Design review of a nanobody against an ArsR family regulator

A lone cysteine, at the end of the last helix, marks this site on a DNA-binding transcriptional regulator of the ArsR family from Pseudomonadota. Nearby are nonpolar helical side chains and several glutamates. The binder is a 126-residue nanobody. All structures and outcomes here are computed predictions, not measurements.

Target sequence: MSFDAQRSLTGRQVDEAAGMFSALADPQRLRLLILLAGREASVTELAEAQGEKLSTVSVRLKVLHAARLVGRRREGKSILYHLADDHVLALVASAVEHACENH

Starting nanobody: QVQLQESGGGLVQAGGSLRLSCAASGRGIRALGMGWYRQAPGKEREFVATITVTGRPYYADSVKGRFTISRDNAKNTVYLQMNSLKPEDTAVYYCAARNGFVPKPSVRAESSYDYWGQGTQVTVSS

The two are predicted to dock like this:
Amino acid sequence: MSFDAQRSLTGRQVDEAAGMFSALADPQRLRLLILLAGREASVTELAEAQGEKLSTVSVRLKVLHAARLVGRRREGKSILYHLADDHVLALVASAVEHACENH
Amino acid sequence: QVQLQESGGGLVQAGGSLRLSCAASGRGIRALGMGWYRQAPGKEREFVATITVTGRPYYADSVKGRFTISRDNAKNTVYLQMNSLKPEDTAVYYCAARNGFVPKPSVRAESSYDYWGQGTQVTVSS
């Protein structure tokens, strides 16, 4: 009875959700998500914003993409990254707002 | 880039109510903090209310309990419900948008808002 929520989620679904939180746990990856919450951006734009090498930011984006926190789309010759959906936006915003609460 | 257009202003008697709307275009507002400012003739623009990305509101002390800010991201619109209006609420009301990830103290600062509407006149007669 009280375990209905447990039976509704598969072990794979729980592992996927945990993987999303694991990907968020890095401050530099979190800063990328915050930048992308404001607008879509290319790897070059994100690297400039972080003051980092293109290869370093690309690795961070690969982690976020594998965790399904970001997506990408082609615009002309560029690839633009964006938050995967509104659930990711809400997750990031809630965490930031909580961190800034009572302060 | 976002363009903001206010509406719903007008003339109302003291004790009355108005609901202001702010329609956004150009991009969605879901990653933006949204706020209302007002400016009476001869005075500086002052903070009225703001609402965070997650819907948490903040108000100037002068309007707490009388005004309610809300957002509808699907309609790309923010609202200011103004009840128990007083003559001192008479002003041009401006909608403003900011980066949704601004620390709490800065959500009241006018300099945190990058986009502004044209304003709508609210006049409260005694």

Numbering is sequential along each chain and follows no antibody scheme. In the starting design, which is the first lead, CDR1 residue R30 lies against target L89 and forms a salt bridge with D86. In CDR2, T52 and T54 hydrogen-bond to target E97, V53 and T54 touch target A93, and R56 pairs with target E101. In CDR3, F101 rests among target I34, A37, L89, V92, A93 and V96.

1. The candidate changes R to L at position 56 in CDR2, where the arginine forms a salt bridge with target E101. The substitution is a predicted loss for binding, and the starting design remains the lead. The variant has no reliable placement on the target. Leucine cannot pair with a carboxylate, so the missing salt bridge is a plausible cause.

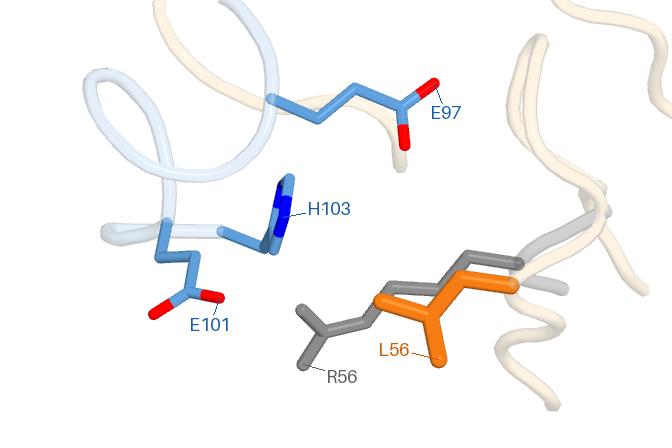
R to L at position 56 beside target E97, E101 and H103, with the old side chain gray, the new one orange and target residues blue. Each close-up shows one of several predicted models, with close polar atoms joined by dashes; the text goes by what most predictions agree on, which may be fewer bonds.

2. The substitution is A to P at position 31 in CDR1, where alanine only grazes target A37 and L89. Modelling gives improved binding, and this becomes the current lead. Proline makes no consistent contact, but the nanobody shifts. Binder R27 gains a salt bridge with target E75, G28 a backbone hydrogen bond with target E40, and I29 contact with target R39. Binder V53 loosens from target A93, and F101 from target L89 and V92. Proline restricts the backbone and may favor a loop shape that brings its neighbors to the target.

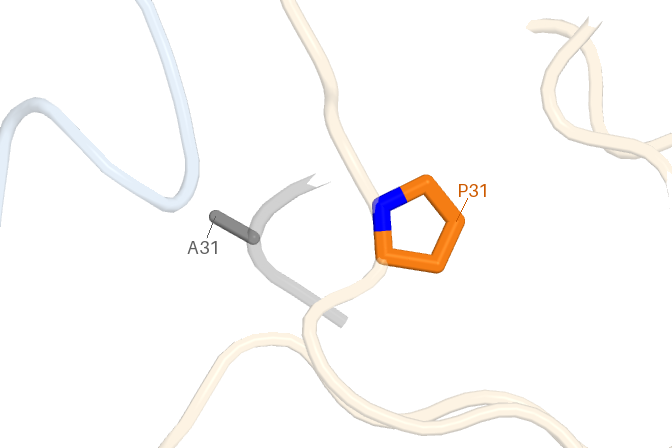
A to P at position 31, with the old binder laid onto the new pose and no target residue near enough to draw.

3. This candidate changes R to P at position 56, again replacing the partner of target E101. Predicted binding deteriorates, so the current lead keeps arginine. Proline finds no lasting contact with the target. It could also distort CDR2, but loss of the charge pair is the explanation that fits both it and leucine.

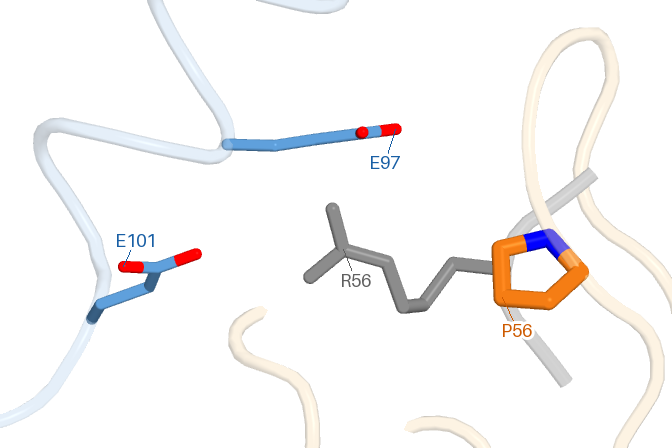
R to P at position 56, with target E97 and E101.

4. The change is R to K at position 27 in CDR1, where arginine lies against target E75 in a salt bridge. The computed effect on binding is about nil, and the substitution is not adopted. Lysine keeps the charge but holds no stable contact, which suggests that this salt bridge contributes little.

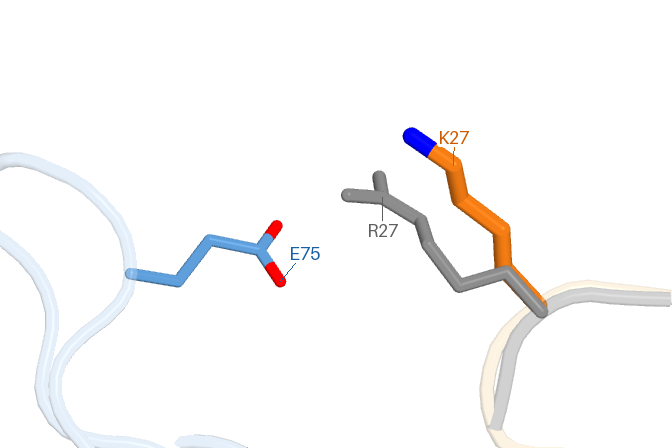
R to K at position 27, with target E75.

5. The candidate changes T to Y at position 52 in CDR2, where threonine touches and hydrogen-bonds to target E97. Once the substitution is made, the modelled interaction is undermined, and threonine stays. Tyrosine still touches E97 but without the hydrogen bond, while binder P103 settles against target C100. The tyrosine hydroxyl probably sits too far from the backbone to take over the threonine's role.

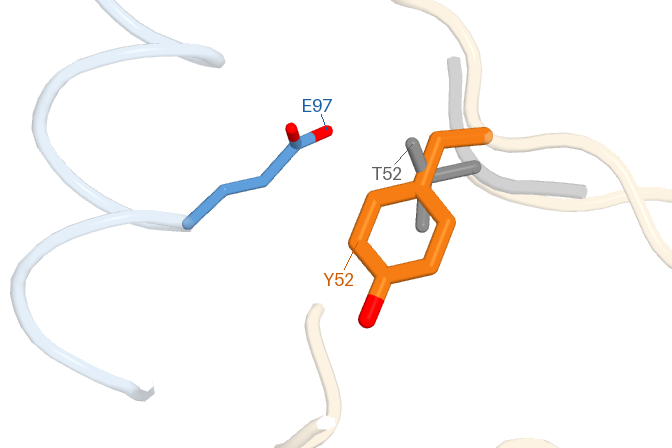
T to Y at position 52, with target E97.

6. Two CDR3 substitutions come together, P to V at position 103 and K to F at position 104. Both original residues just brush target C100. Versus the current lead, the variant is predicted to be the weaker binder and is set aside. No dependable bound arrangement emerges. Losing proline's constraint or adding an aromatic ring could disturb the loop, but the effects cannot be separated.

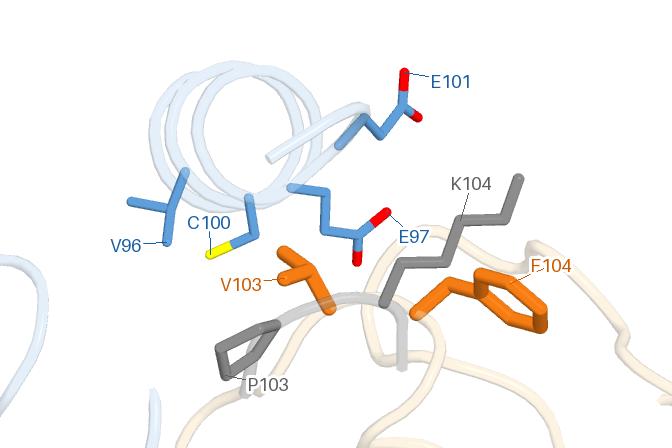
P to V at position 103 and K to F at position 104, laid onto the earlier design's pose beside target V96, E97, C100 and E101.

7. The candidate combines V to I at position 53 with K to E at position 104. The valine lightly touches target L89, A93 and E97, and the lysine grazes target C100. The pair is a predicted gain for binding, and both enter the current lead. I53 rests against target L89. E104 makes a backbone-to-backbone hydrogen bond with target C100, lies against E101 and bonds to the backbone of N102. Better nonpolar contact, a hold on the end of the helix, or both could be responsible.

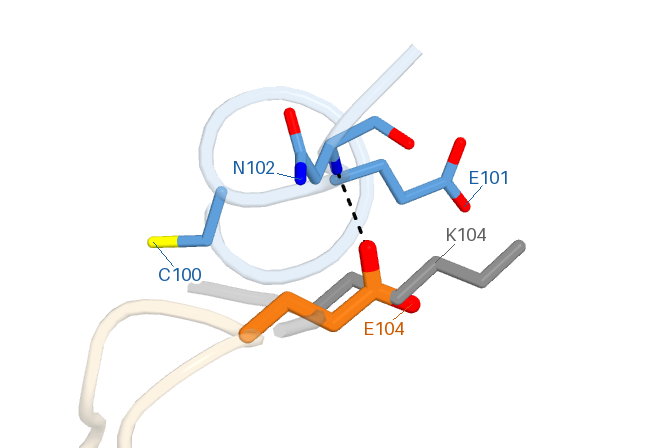
K to E at position 104, with target C100, E101 and N102.

8. The substitution is P to E at position 105 in CDR3, where proline is in marginal contact with target N102. Modelled binding is essentially unaltered, and the current lead stands. Glutamate is just as peripheral, and binder N99 loses its contact with target G38. Neither side chain appears to contribute much at this edge of the interface.

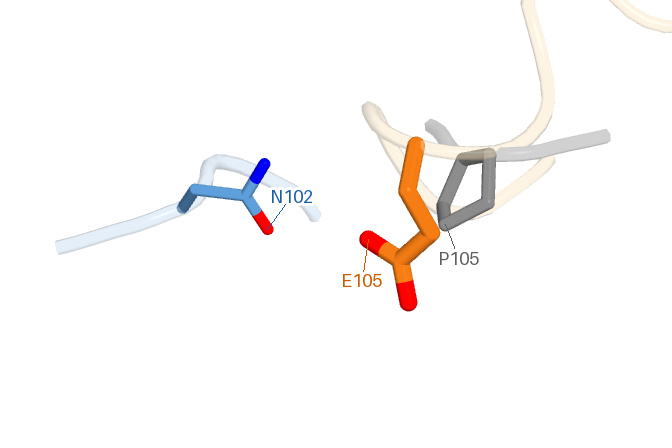
P to E at position 105, with target N102.

9. This candidate changes N to T at position 99 in CDR3, where asparagine sits against target G38. Binding is expected to persist about unchanged, and asparagine is retained. Threonine makes the same contact, so either small polar side chain seems able to fit against the glycine.

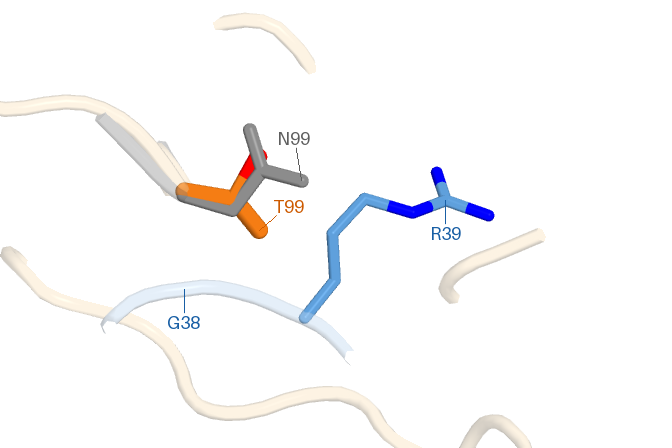
N to T at position 99, with target G38 and R39.

10. The changes are F to Y at position 101 and P to S at position 105. The phenylalanine nestles among target I34, A37, A93, V96 and E97, while the proline skims target N102. The predicted effect on binding is strongly unfavorable, and neither is kept. The variant cannot be placed with confidence. Since position 105 tolerates glutamate, suspicion falls on a tyrosine hydroxyl entering a largely nonpolar patch, although that substitution is not tested alone.

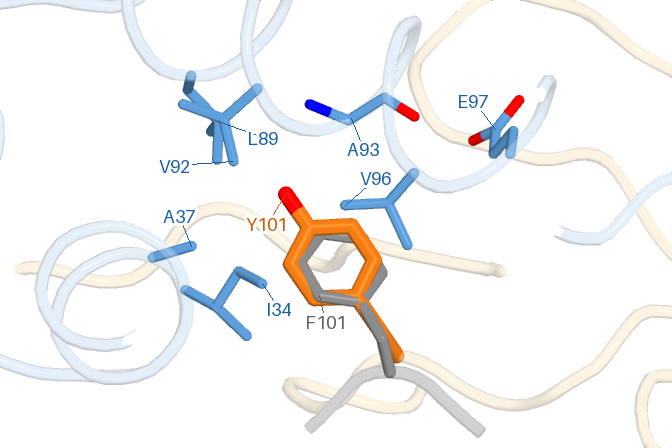
F to Y at position 101, with target I34, A37, L89, V92, A93, V96 and E97.

11. The candidate changes T to S at position 52, whose threonine both contacts and hydrogen-bonds to target E97. With serine in place, the computed interaction is roughly preserved, and the current lead is unchanged. Serine keeps the hydrogen bond and gives up the packing. Taken with the tyrosine result, this suggests that a hydroxyl close to the backbone matters more than the methyl group.

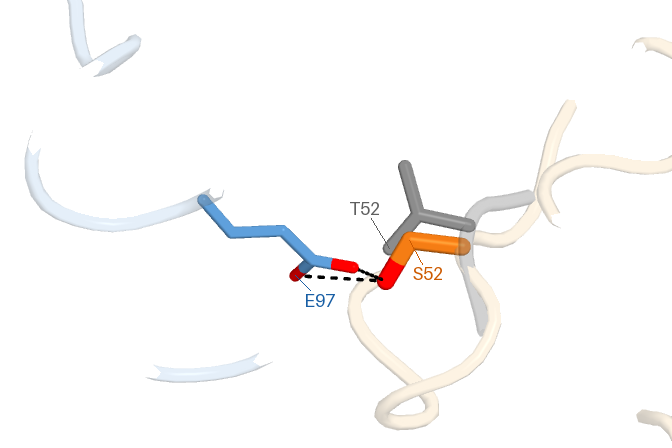
T to S at position 52, with target E97.

12. The substitution is P to Y at position 103, where proline scarcely reaches target C100. Against the current lead, this is the weaker binder in the prediction, so proline stays. Tyrosine does press against C100, but binder E104 loses its backbone bond to that residue. Binder N99 also parts from target G38, and F101 from target E97. The ring seems to gain its contact by displacing the rest of CDR3.

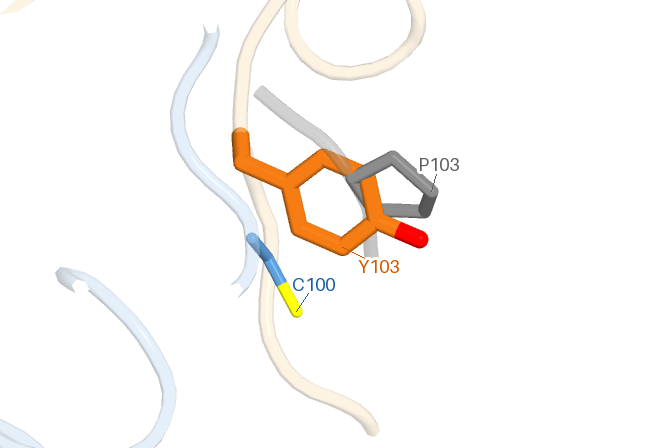
P to Y at position 103 beside target C100, with the old binder laid onto the new pose.

13. This candidate pairs I to A at position 53 with F to K at position 101. The isoleucine touches target L89, and the phenylalanine contacts target I34, A37, A93, V96 and E97. The combination is a large predicted loss for binding and is dropped. It yields no trustworthy pose. Putting a charge on a nonpolar patch is probably costly, though shortening the side chain at position 53 may add to the damage.

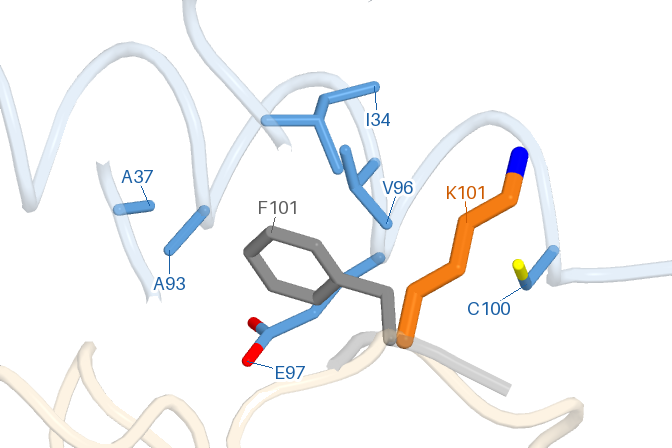
F to K at position 101, with target I34, A37, A93, V96, E97 and C100.

14. The changes are T to S at position 52 and T to Y at position 54. Both threonines touch and hydrogen-bond to target E97, and T54 also meets target A93. Modelling shows severely impaired binding, and the current lead stands. The bound arrangement is unresolved. Because serine at 52 is tolerated alone, the tyrosine is the likelier cause, perhaps too bulky to sit against the helix and still bond to E97.

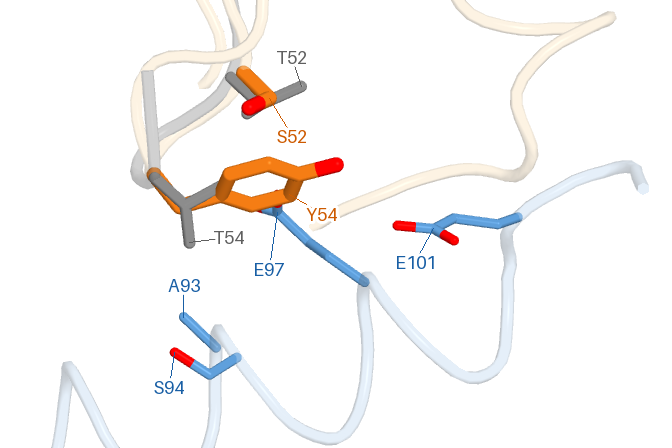
T to Y at position 54 and T to S at position 52, laid onto the earlier design's pose beside target A93, S94, E97 and E101.

15. The candidate changes G to S at position 100 in CDR3, where glycine has no persistent contact with the target. Predicted binding improves, and serine joins the current lead. It has no persistent contact either, so the contacts do not explain the gain. Reduced backbone flexibility next to binder F101 is one possibility.

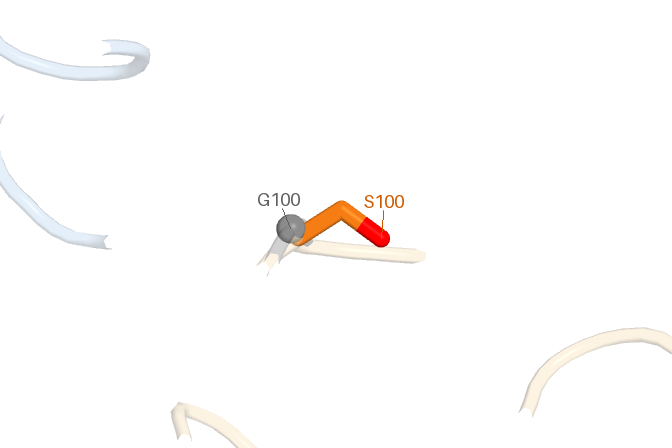
G to S at position 100, with no target residue near enough to draw.

16. The substitution is E to Y at position 104. The glutamate hydrogen-bonds to the backbones of target C100 and N102 and lies against E101. The predicted effect on binding is close to null, and glutamate is retained. Tyrosine keeps only the backbone-to-backbone bond with C100, which suggests that the glutamate's charge and other contacts are dispensable.

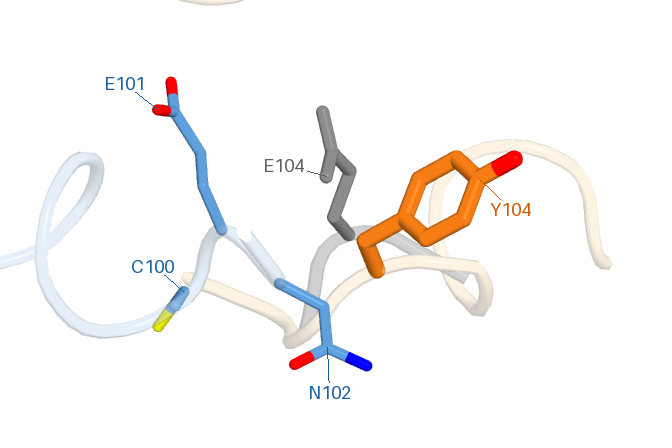
E to Y at position 104, with target C100, E101 and N102.

17. This candidate combines R to I at position 30 in CDR1 with E to G at position 104. The arginine touches target A37, G38 and L89 and shares a backbone bond with G38; the glutamate engages target C100, E101 and N102. Once both are made, the modelled interaction weakens, and neither is carried forward. The backbone bonds to G38 and C100 survive, but I30 misses target L89 and G104 misses target E101 and N102. Either loss, or glycine's flexibility, could account for the result.

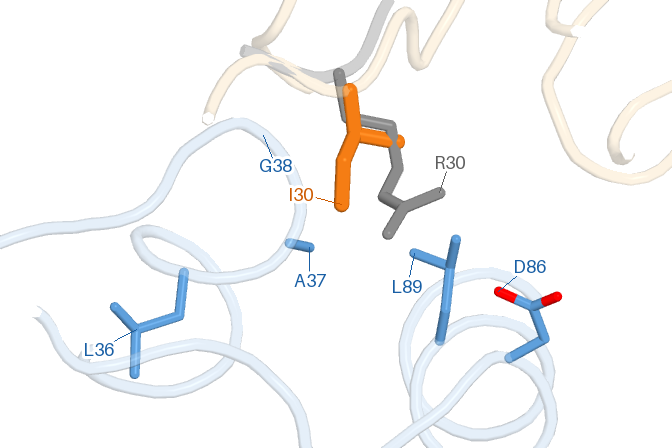
R to I at position 30, with target L36, A37, G38, D86 and L89.

18. The change is P to W at position 103, where proline makes only glancing contact with target C100. Versus the current lead, the variant is predicted to be a far weaker binder and is discarded. Tryptophan leans on C100, but the backbone bond from binder E104 to that residue disappears, and binder T52 and F101 no longer pack against target E97. As with tyrosine, a large ring probably pushes neighboring residues away from the helix.

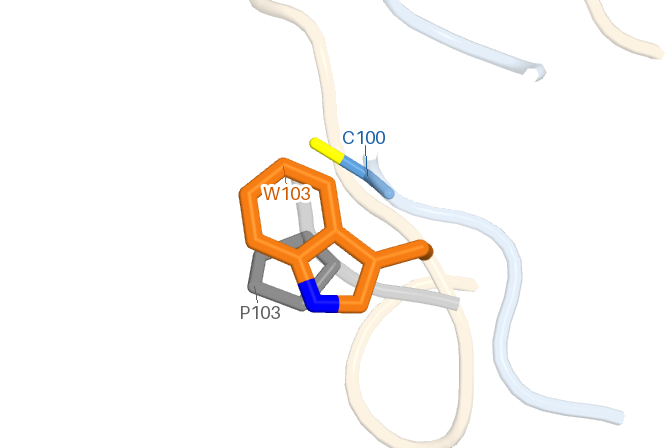
P to W at position 103, with target C100.

19. The candidate makes G to R at position 28 in CDR1 and P to E at position 105. The glycine shares a backbone hydrogen bond with target E40, and the proline now has no regular contact. The pair is a computed gain for binding and becomes the current lead. R28 keeps that bond, adds a bond to the E40 backbone, lies against target E40 and L80 and forms a salt bridge with E45, despite the nearby positive charge of target R39. Binder R27 leaves target R73 and regains a lapsed salt bridge with E75, while N99 bonds to the backbone of target G38. E105 only brushes target N102 and is neutral alone in an earlier lead, so R28 probably supplies the gain.

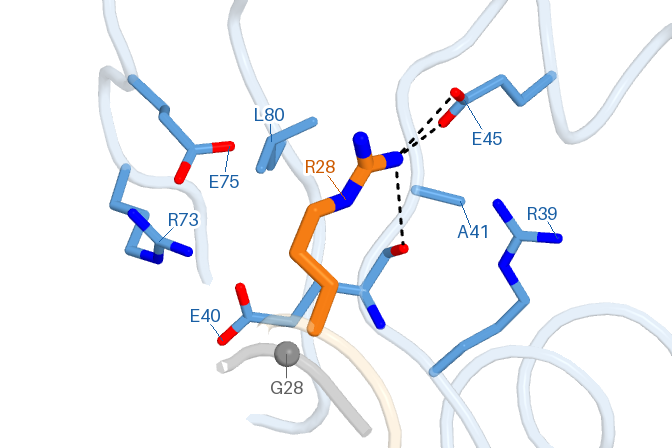
G to R at position 28, with target R39, E40, A41, E45, R73, E75 and L80.

Candidate 19 is the best design overall, with a confidently modelled interface and far better predicted binding than the start. It carries G to R at 28, A to P at 31, V to I at 53, G to S at 100, K to E at 104 and P to E at 105.

Final nanobody: QVQLQESGGGLVQAGGSLRLSCAASGRRIRPLGMGWYRQAPGKEREFVATITITGRPYYADSVKGRFTISRDNAKNTVYLQMNSLKPEDTAVYYCAARNSFVPEESVRAESSYDYWGQGTQVTVSS

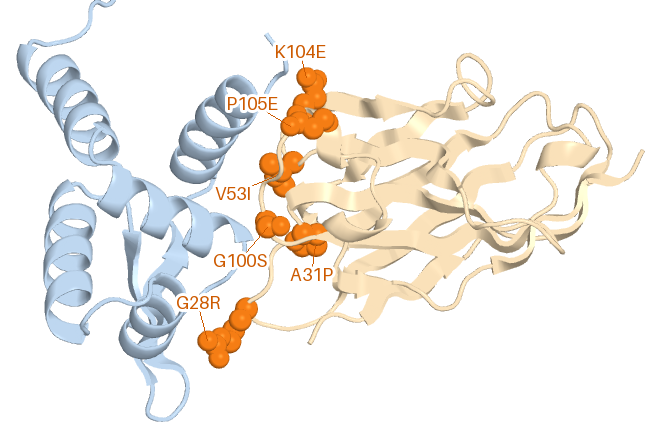
The whole final complex, with the target pale blue, the binder pale orange and side chains that differ from the start as orange spheres.

The predictions favor a nonpolar ring at the center of the interface, with polar contacts around it. Binder F101 covers the helical patch formed by target I34, A37, A93 and V96. Short hydroxyl side chains suit target E97, with threonine or serine at binder position 52 and threonine at 54, and arginine at 56 suits target E101.

At the edges, the predictions favor hydrogen bonds to the target backbone, from binder 28 to E40, binder 30 to G38 and binder 104 to C100. Arginine at 28 also reaches target E45, arginine at 30 reaches target L89, and position 104 accepts glutamate or tyrosine. Proline at binder position 31 and serine at 100 help without steady contacts of their own, possibly by shaping their loops. Binder positions 27, 99 and 105 show some tolerance.

The predictions argue against removing the arginine at binder position 56 and against large rings at 52, 103 and probably 54. A polar or charged replacement for binder F101 also looks costly, although that evidence comes only from paired substitutions.